The target is 50S ribosomal protein L29 from Desulfobacterales.

Target sequence: MNLKAKVYEQMHKQAAQDDLTARMGLLQERGASEKDVQKDTLVRQLKATIRVSNRRLAAVAAMEQLNAQKAQNKVEKAAQAQANEPAPEKKSTKPKKEKKIREKKSK

Starting binder sequence: SREDRIDEIEDKINDLINLIGQYDFDIDITKENIQKNEQELKEDPGDEGTKEVLEKLYQMLKQYKKERKQVKKELKKYKKLLKNQ

The predicted pose of the binder on its target:
């Protein structure tokens, strides 16, 4: 799901970065100027690939943040519900006649 | 020159194609997150947090589709412009 897309894009980006480094190194060994390196079609294509992967990873991160906020809100709501519940009576003053256990958390 | 104009139009067309691909990706991951949250709500119908997330996701999906449609219209415009060169 989103985790699978994240891993793929991370790997894809890393591969493109490695290829970019290798291509630029090859061009420099052949005596290309920095201007010629930047104009190289493969260099430009690899940079575009990295830019696409970065954008996609940002979109995944936004989804991860939305899910993290949901989880936080759920924890906060659970803590608030616990605070509003009558305290469980370990030392209920009186006959520890067990309270009737009908408790079944309905969802 | 005419060749410079053609190159500029082709570059714009490629940019628009890439942007459509970005919206396709955004739409896909949004749909996946909707499916997950819809299943969670089905298993816990009182989960108001999940309902809130779903409403946000539906709005995000609607907005991405709207924006993609606008980019597709722009792409058609530039393809026509290229053809008239």
């Amino acid at each position: 799901m989103n985790l699978k897309a994240k891993v793929y894009e991370q790997m894809h980006k890393q591969a493109a970065q490695d290829d970019l480094t290798a291509r630029m190194g090859l061009l420099q060994e052949r005596g290309a100027s920095e201007k010629d390196v930047q104009k190289d079609t493969l260099v430009r294509q690899l940079k575009a690939t990295i830019r696409v992967s970065n954008r996609r990873l940002a979109a995944v991160a936004a989804m991860e943040q939305l899910n993290a906020q949901k989880a936080q809100n759920k924890v906060e709501k659970a803590a608030q519900a616990q605070a509003n519940e009558p305290a469980p009576e370990k030392k209920s003053t009186k006959p520890k006649k067990e309270k009737k256990i009908r408790e079944k958390k309905s969802k | 020159s005419r060749e410079d104009r053609i190159d500029e139009i082709e570059d714009k067309i490629n940019d628009l194609i890439n942007l459509i691909g970005q919206y396709d990706f955004d739409i896909d991951i949004t749909k996946e997150n909707i499916q997950k949250n819809e299943q969670e709500l089905k298993e816990d119908p009182g989960d108001e947090g999940t309902k809130e997330v779903l409403e946000k996701l539906y709005q995000m999906l609607k907005q991405y589709k709207k924006e993609r449609k606008q980019v597709k219209k722009e792409l058609k415009k530039y393809k026509k412009l290229l053809k008239n060169q």

All structures and binding effects described here are predicted by computation, and none has been measured in a laboratory.

## Step 1

D11E/L19D/D26T/E67L ranks lower than the starting sequence, which remains the parent. In the binder's first helix, D26 forms a salt bridge with target R55, whereas the neutral T26 only grazes target A59. The new D19 comes near R55 without forming a replacement bridge, and binder positions 11 and 67 make no lasting contact before or after. Leaving the arginine without an acidic partner is a plausible cause of the loss.

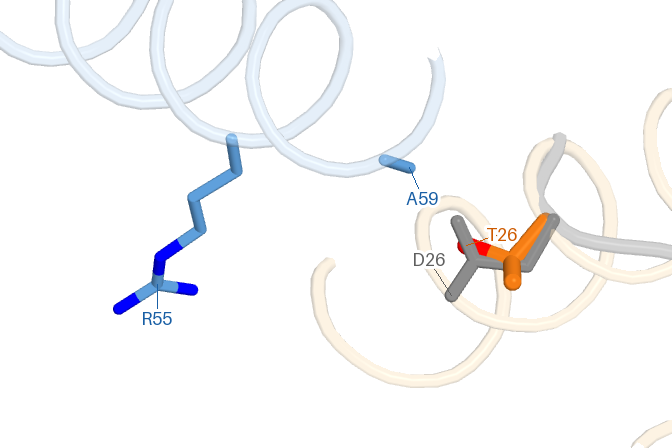
D26T beside target R55 and A59, with the old side chain in gray, the new one in orange and target residues in blue. Throughout, dashed lines are the polar contacts of just the one model drawn; the text follows the consensus of the predictions, so the two can differ.

## Step 2

I29S/E32D is predicted to bind far worse and is discarded. Binder I29, in the first helix, rests against a nonpolar patch formed by target A59, V60 and M63, while binder E32 lies against target M1. Neither replacement holds a contact. The binder shifts, bringing its Q22 against target V52 but separating its F25 from target A5 and V60 and breaking the hydrogen bond from its N33 to target N67. Serine is probably too small and polar for the patch, although the E32D mutation may contribute.

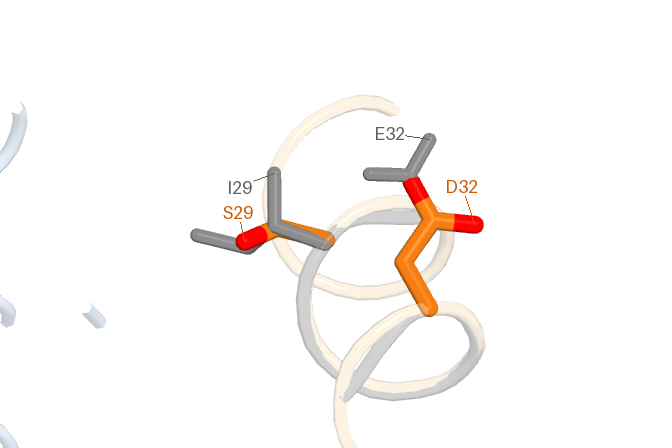
I29S/E32D, with the old binder superimposed on the new pose and no target residue near enough to draw.

## Step 3

D26I/K31L/Q35E/V71S produces a large predicted loss, and the parent sequence stays. The variant cannot be placed reliably on the target, so its contacts are unknown. Of the mutated binder residues, only D26 has a steady partner in the parent, target R55. Isoleucine cannot supply that salt bridge, but effects of the other mutations on the binder's helices cannot be excluded.

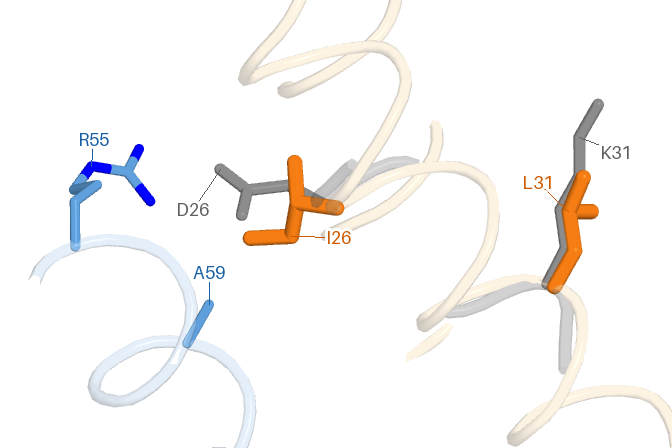
D26I/K31L near target R55 and A59, with the variant superimposed on the parent's pose.

## Step 4

F25Q/D26W comes out far behind in the prediction and is dropped. In the parent, the ring of binder F25 sits against target A5, R56 and V60, next to the bridge between binder D26 and target R55. The mutations remove both that ring and the negative charge, and no dependable binding arrangement emerges. Either removal, or the bulk of tryptophan, could be responsible.

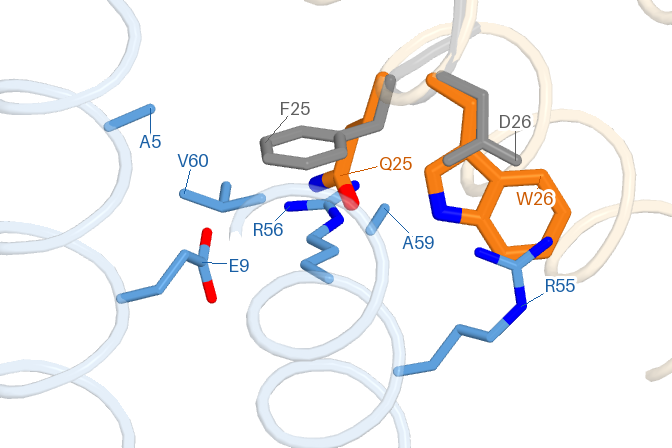
F25Q/D26W superimposed on the parent's pose, with target A5, R55, R56, A59 and V60.

## Step 5

Q22E/F25G/E32D is predicted to impair binding severely, leaving the parent unchanged. The original binder residues all touch the target: Q22 at R55, F25 at A5, R56 and V60, and E32 at M1. The variant's placement is too uncertain to assign new contacts. Glycine removes the aromatic surface and tends to destabilize helices, making F25G a likely contributor, though it is not tested alone.

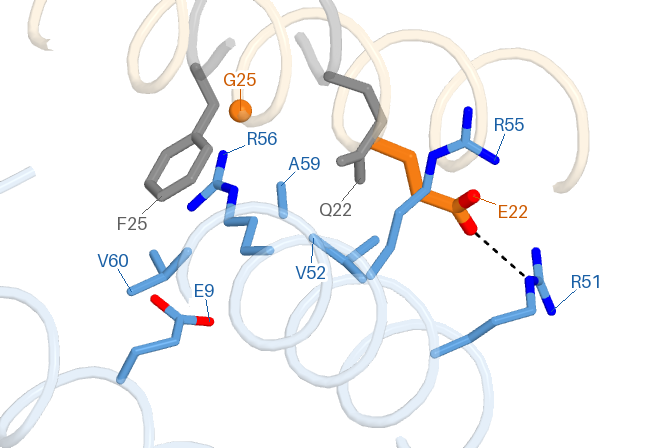
Q22E/F25G with target residues including V52, R55, R56 and V60.

## Step 6

E32Q/G49D ranks higher and becomes the parent sequence. In the binder's second helix, G49 only skims target K70, whereas D49 lies against target K74 and forms a salt bridge with K77. In the first helix, Q32 trades the contact with target M1 for close contact and a hydrogen bond with target N2. An acid suits this lysine-rich stretch of the target helix, but both mutations add interactions and neither can take sole credit.

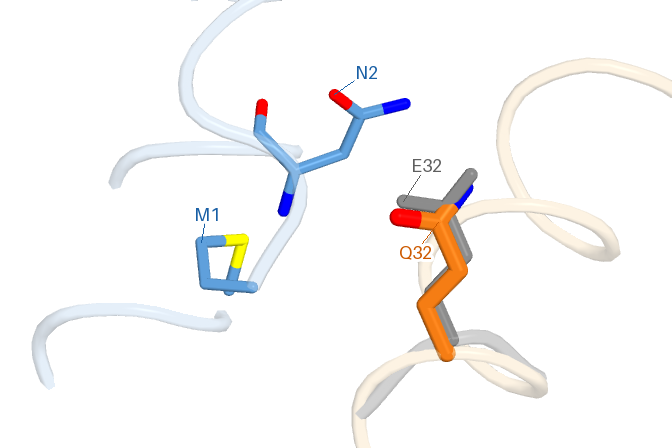
E32Q beside target M1 and N2.

## Step 7

L19D/Q22V leaves predicted binding about the same and is not kept. Binder L19 has no steady contact, while D19 forms a salt bridge with target R55. Binder V22 fits against target V52 and R55, where Q22 only brushes the arginine. Elsewhere, binder D11 pairs with target R44 and binder N18 meets V52. However, binder D26 loses its bridge to R55 and binder Q32 sits less closely against target N2, so gains and losses may cancel.

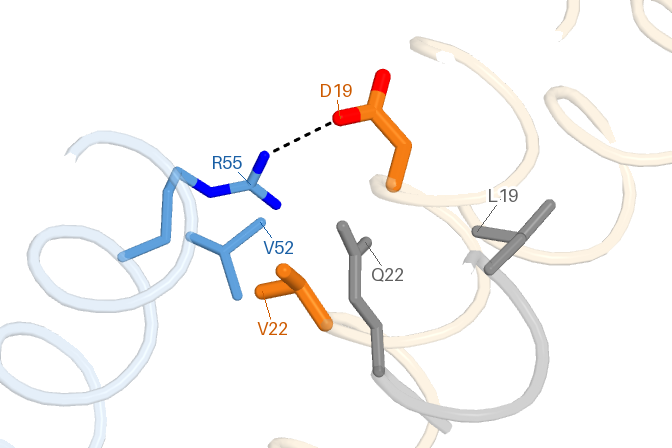
L19D/Q22V beside target V52 and R55.

## Step 8

N18D/L19D/Q22V is predicted to improve binding, and all three mutations are carried forward. Binder D18 and V22 settle against target V52, V22 also lies along target R55, and binder D19 bridges to target R51 and R55. In the parent, these positions make little or no contact. Binder D11 and D15 gain salt bridges to target R44 and R51, respectively, while binder D26 gives up R55 and binder Q32 leaves target N2.

Only N18D separates this variant from that of step 7, so it makes the difference in this background. D18 forms no salt bridge here, but its charge may help draw the first helix toward the target's arginines.

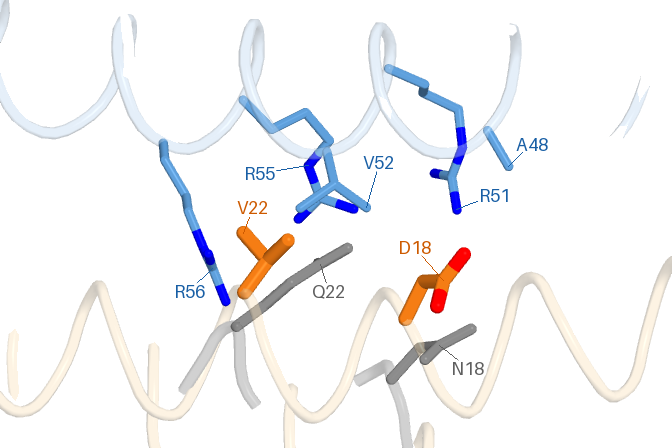
N18D/Q22V with target A48, R51, V52, R55 and R56.

## Step 9

D11M/D18A/K79R comes out behind the new parent in the prediction and is set aside. Binder M11 touches target R44 but cannot keep the salt bridge made by D11. Binder A18 only skirts target R51 and V52, losing the close fit of D18 against V52, and binder position 79 stays out of the interface. Reduced negative charge and a looser fit could both contribute.

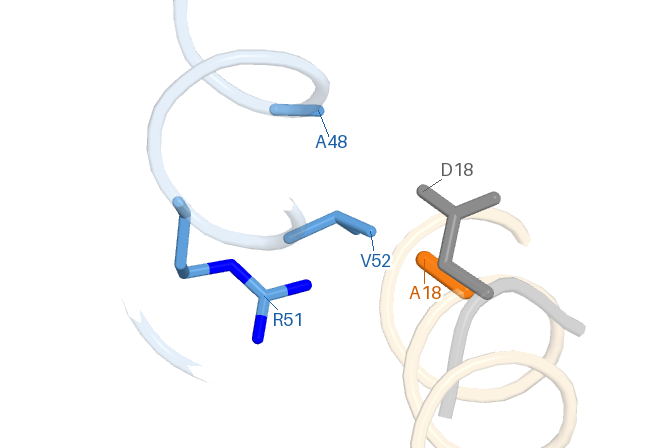
D18A beside target A48, R51 and V52.

## Step 10

D19Y/F25Y/E48Q/L57M is predicted to bind worse and is not adopted. Binder Y19 makes only glancing contact with target R51 and R55, in place of the salt bridges from D19. Binder Y25 keeps target R56 but loses V60, and binder I29 comes away from target A59 and V60. In the binder's second helix, M57 preserves the contacts with target M63 and L66, and Q48 loses a marginal one with target K77. The missing charge at position 19 is a likely cause, which a restored hydrogen bond from binder N33 to target N67 apparently cannot offset.

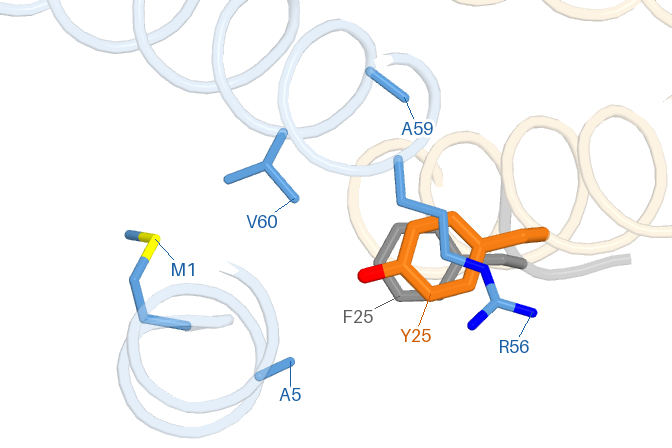
F25Y with target M1, A5, R56, A59 and V60.

## Step 11

D11E/D19G/V22A/I29V ranks far lower, and the parent is retained. Binder E11 keeps the salt bridge to target R44, but the other mutations shorten interface side chains. G19 loses the bridges to target R51 and R55, A22 loses target V52, and V29 leaves target A59 and V60, touching M1 and M63. The binder shifts, and its D7 and D26 pair with R44 and R55. These new bridges seem unable to compensate for the poorer fit along the first helix.

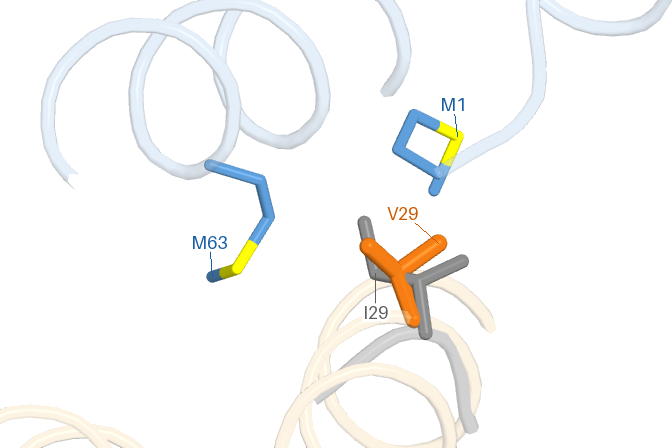
I29V near target M1 and M63, with the old binder superimposed on the new pose.

## Step 12

D11E/K36N/D49G ranks about level with the parent, which stays in place. Returning binder position 49 to glycine removes its contacts with target K74 and K77, including the salt bridge. Binder E11 rests against target R44 while binder D7 takes over the charge pairing, and binder N36 scarcely reaches target M1. The contacts do not fully explain the tie, which suggests that D49 is dispensable in this background.

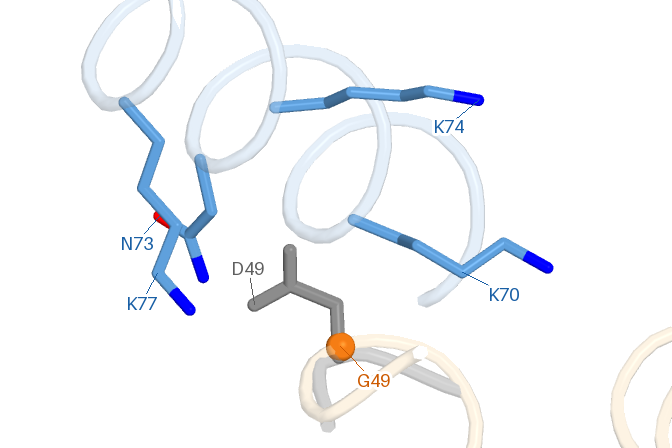
D49G with target K70, N73, K74 and K77.

## Step 13

D11M/D26T/N37Q/Y78W gives a predicted gain and becomes the parent sequence. Binder N37 hydrogen-bonds to target K70, and the longer Q37 reaches target N67 as well. Binder T26 sits against target A59, which D26 only grazes, while binder W78 makes no lasting contact. Binder M11 lies along target R44, whose salt bridge passes to binder D7. Binder D18 and N33 also gain polar interactions with target R51 and N67, respectively, though binder M60 leaves target M63.

No mutation is isolated, but context appears to matter. D26T and D11M belong to losing variants in steps 1 and 9, where each removes a salt bridge that is not replaced. Here, other acids serve both R55 and R44.

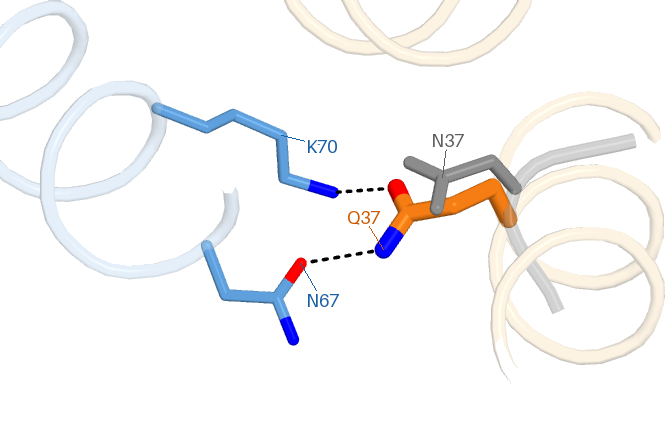
N37Q beside target N67 and K70.

## Step 14

With D7K/D18N/D49E/Y64M, predicted binding is essentially unchanged, and the mutations are not kept. Binder K7 loses the bridge to target R44, but neighboring binder E8 takes it over. Binder N18 keeps target V52 while losing the bridge to R51, and binder E49 preserves the pairing with target K77. Binder M64 gives up only a faint contact with target M63. Spare acids, including binder D15 and D19 at R51, probably cushion these changes.

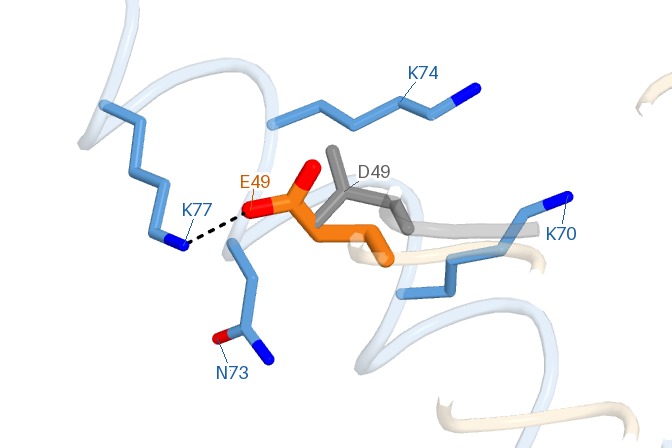
D49E with target K70, N73, K74 and K77.

## Step 15

M11N/D15H/F25Y comes out roughly even in the prediction, so the parent stands. Binder N11 has only slight contact with target R44, and binder H15 lies against target R51 without the former salt bridge. Binder Y25 keeps target R56 and exchanges V60 for M1, while binder N33 loses its hydrogen bond to target N67. It is unclear why these losses cost so little, though binder D18 and D19 still pair with R51. The tolerance of tyrosine suggests that F25Y alone does not explain step 10.

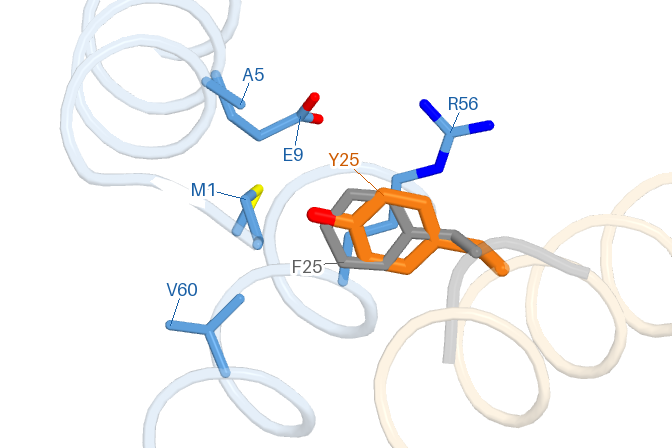
F25Y with target M1, A5, E9, R56 and V60.

## Step 16

M11Q/K56Y is predicted to bind far worse and is rejected. In the parent, binder M11 touches target R44, and binder K56, in the second helix, lies against target L66. The variant adopts a different pose, in which Q11 has no steady partner and Y56 meets target A5. Because a polar residue at position 11 is tolerated in step 15, the bulky tyrosine is the likelier cause, although it is not isolated.

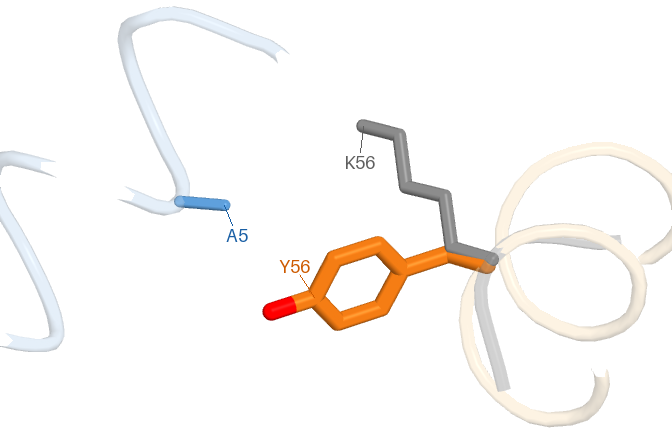
K56Y near target A5, with the old binder superimposed on the new pose.

## Final design and target preferences

The best design is the sequence from step 13, which ranks far higher than the start and has a confidently predicted interface. It carries D11M/N18D/L19D/Q22V/D26T/E32Q/N37Q/G49D/Y78W.

Final binder sequence: SREDRIDEIEMKINDLIDDIGVYDFTIDITKQNIQKQEQELKEDPGDEDTKEVLEKLYQMLKQYKKERKQVKKELKKWKKLLKNQ

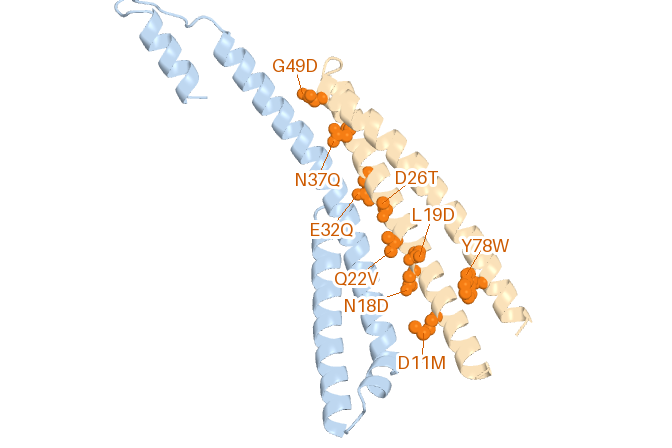
The final complex, with the target in pale blue, the binder in pale orange and side chains that differ from the start as orange spheres.

The predictions favor a binder with a largely nonpolar center and acidic flanks. At the center, binder V22, F25, T26 and I29 cover target V52, R56, A59, V60 and M63. Branched nonpolar side chains suit positions 22 and 29, with isoleucine favored at 29, and an aromatic ring suits position 25. From the binder's second helix, K56, L57 and M60 surround target L66.

On one flank, binder acids at 7, 15, 18 and 19 meet target R44, R51 and R55. Keeping each arginine paired seems to matter more than keeping every acid. On the other flank, amides at binder 33 and 37 hydrogen-bond to target N67, binder Q37 and T50 do so to K70, and binder acids at 40, 47 and 49 pair with target K70, K74 and K77, with position 49 tolerant of change.

Although the evidence comes from combined mutations, the predictions disfavor shrinking binder I29 or V22, removing the ring at 25, replacing D19 once it engages the arginines, placing large hydrophobic or aromatic residues at 26 or 56, and removing an arginine's acidic partner when no other acid takes its place.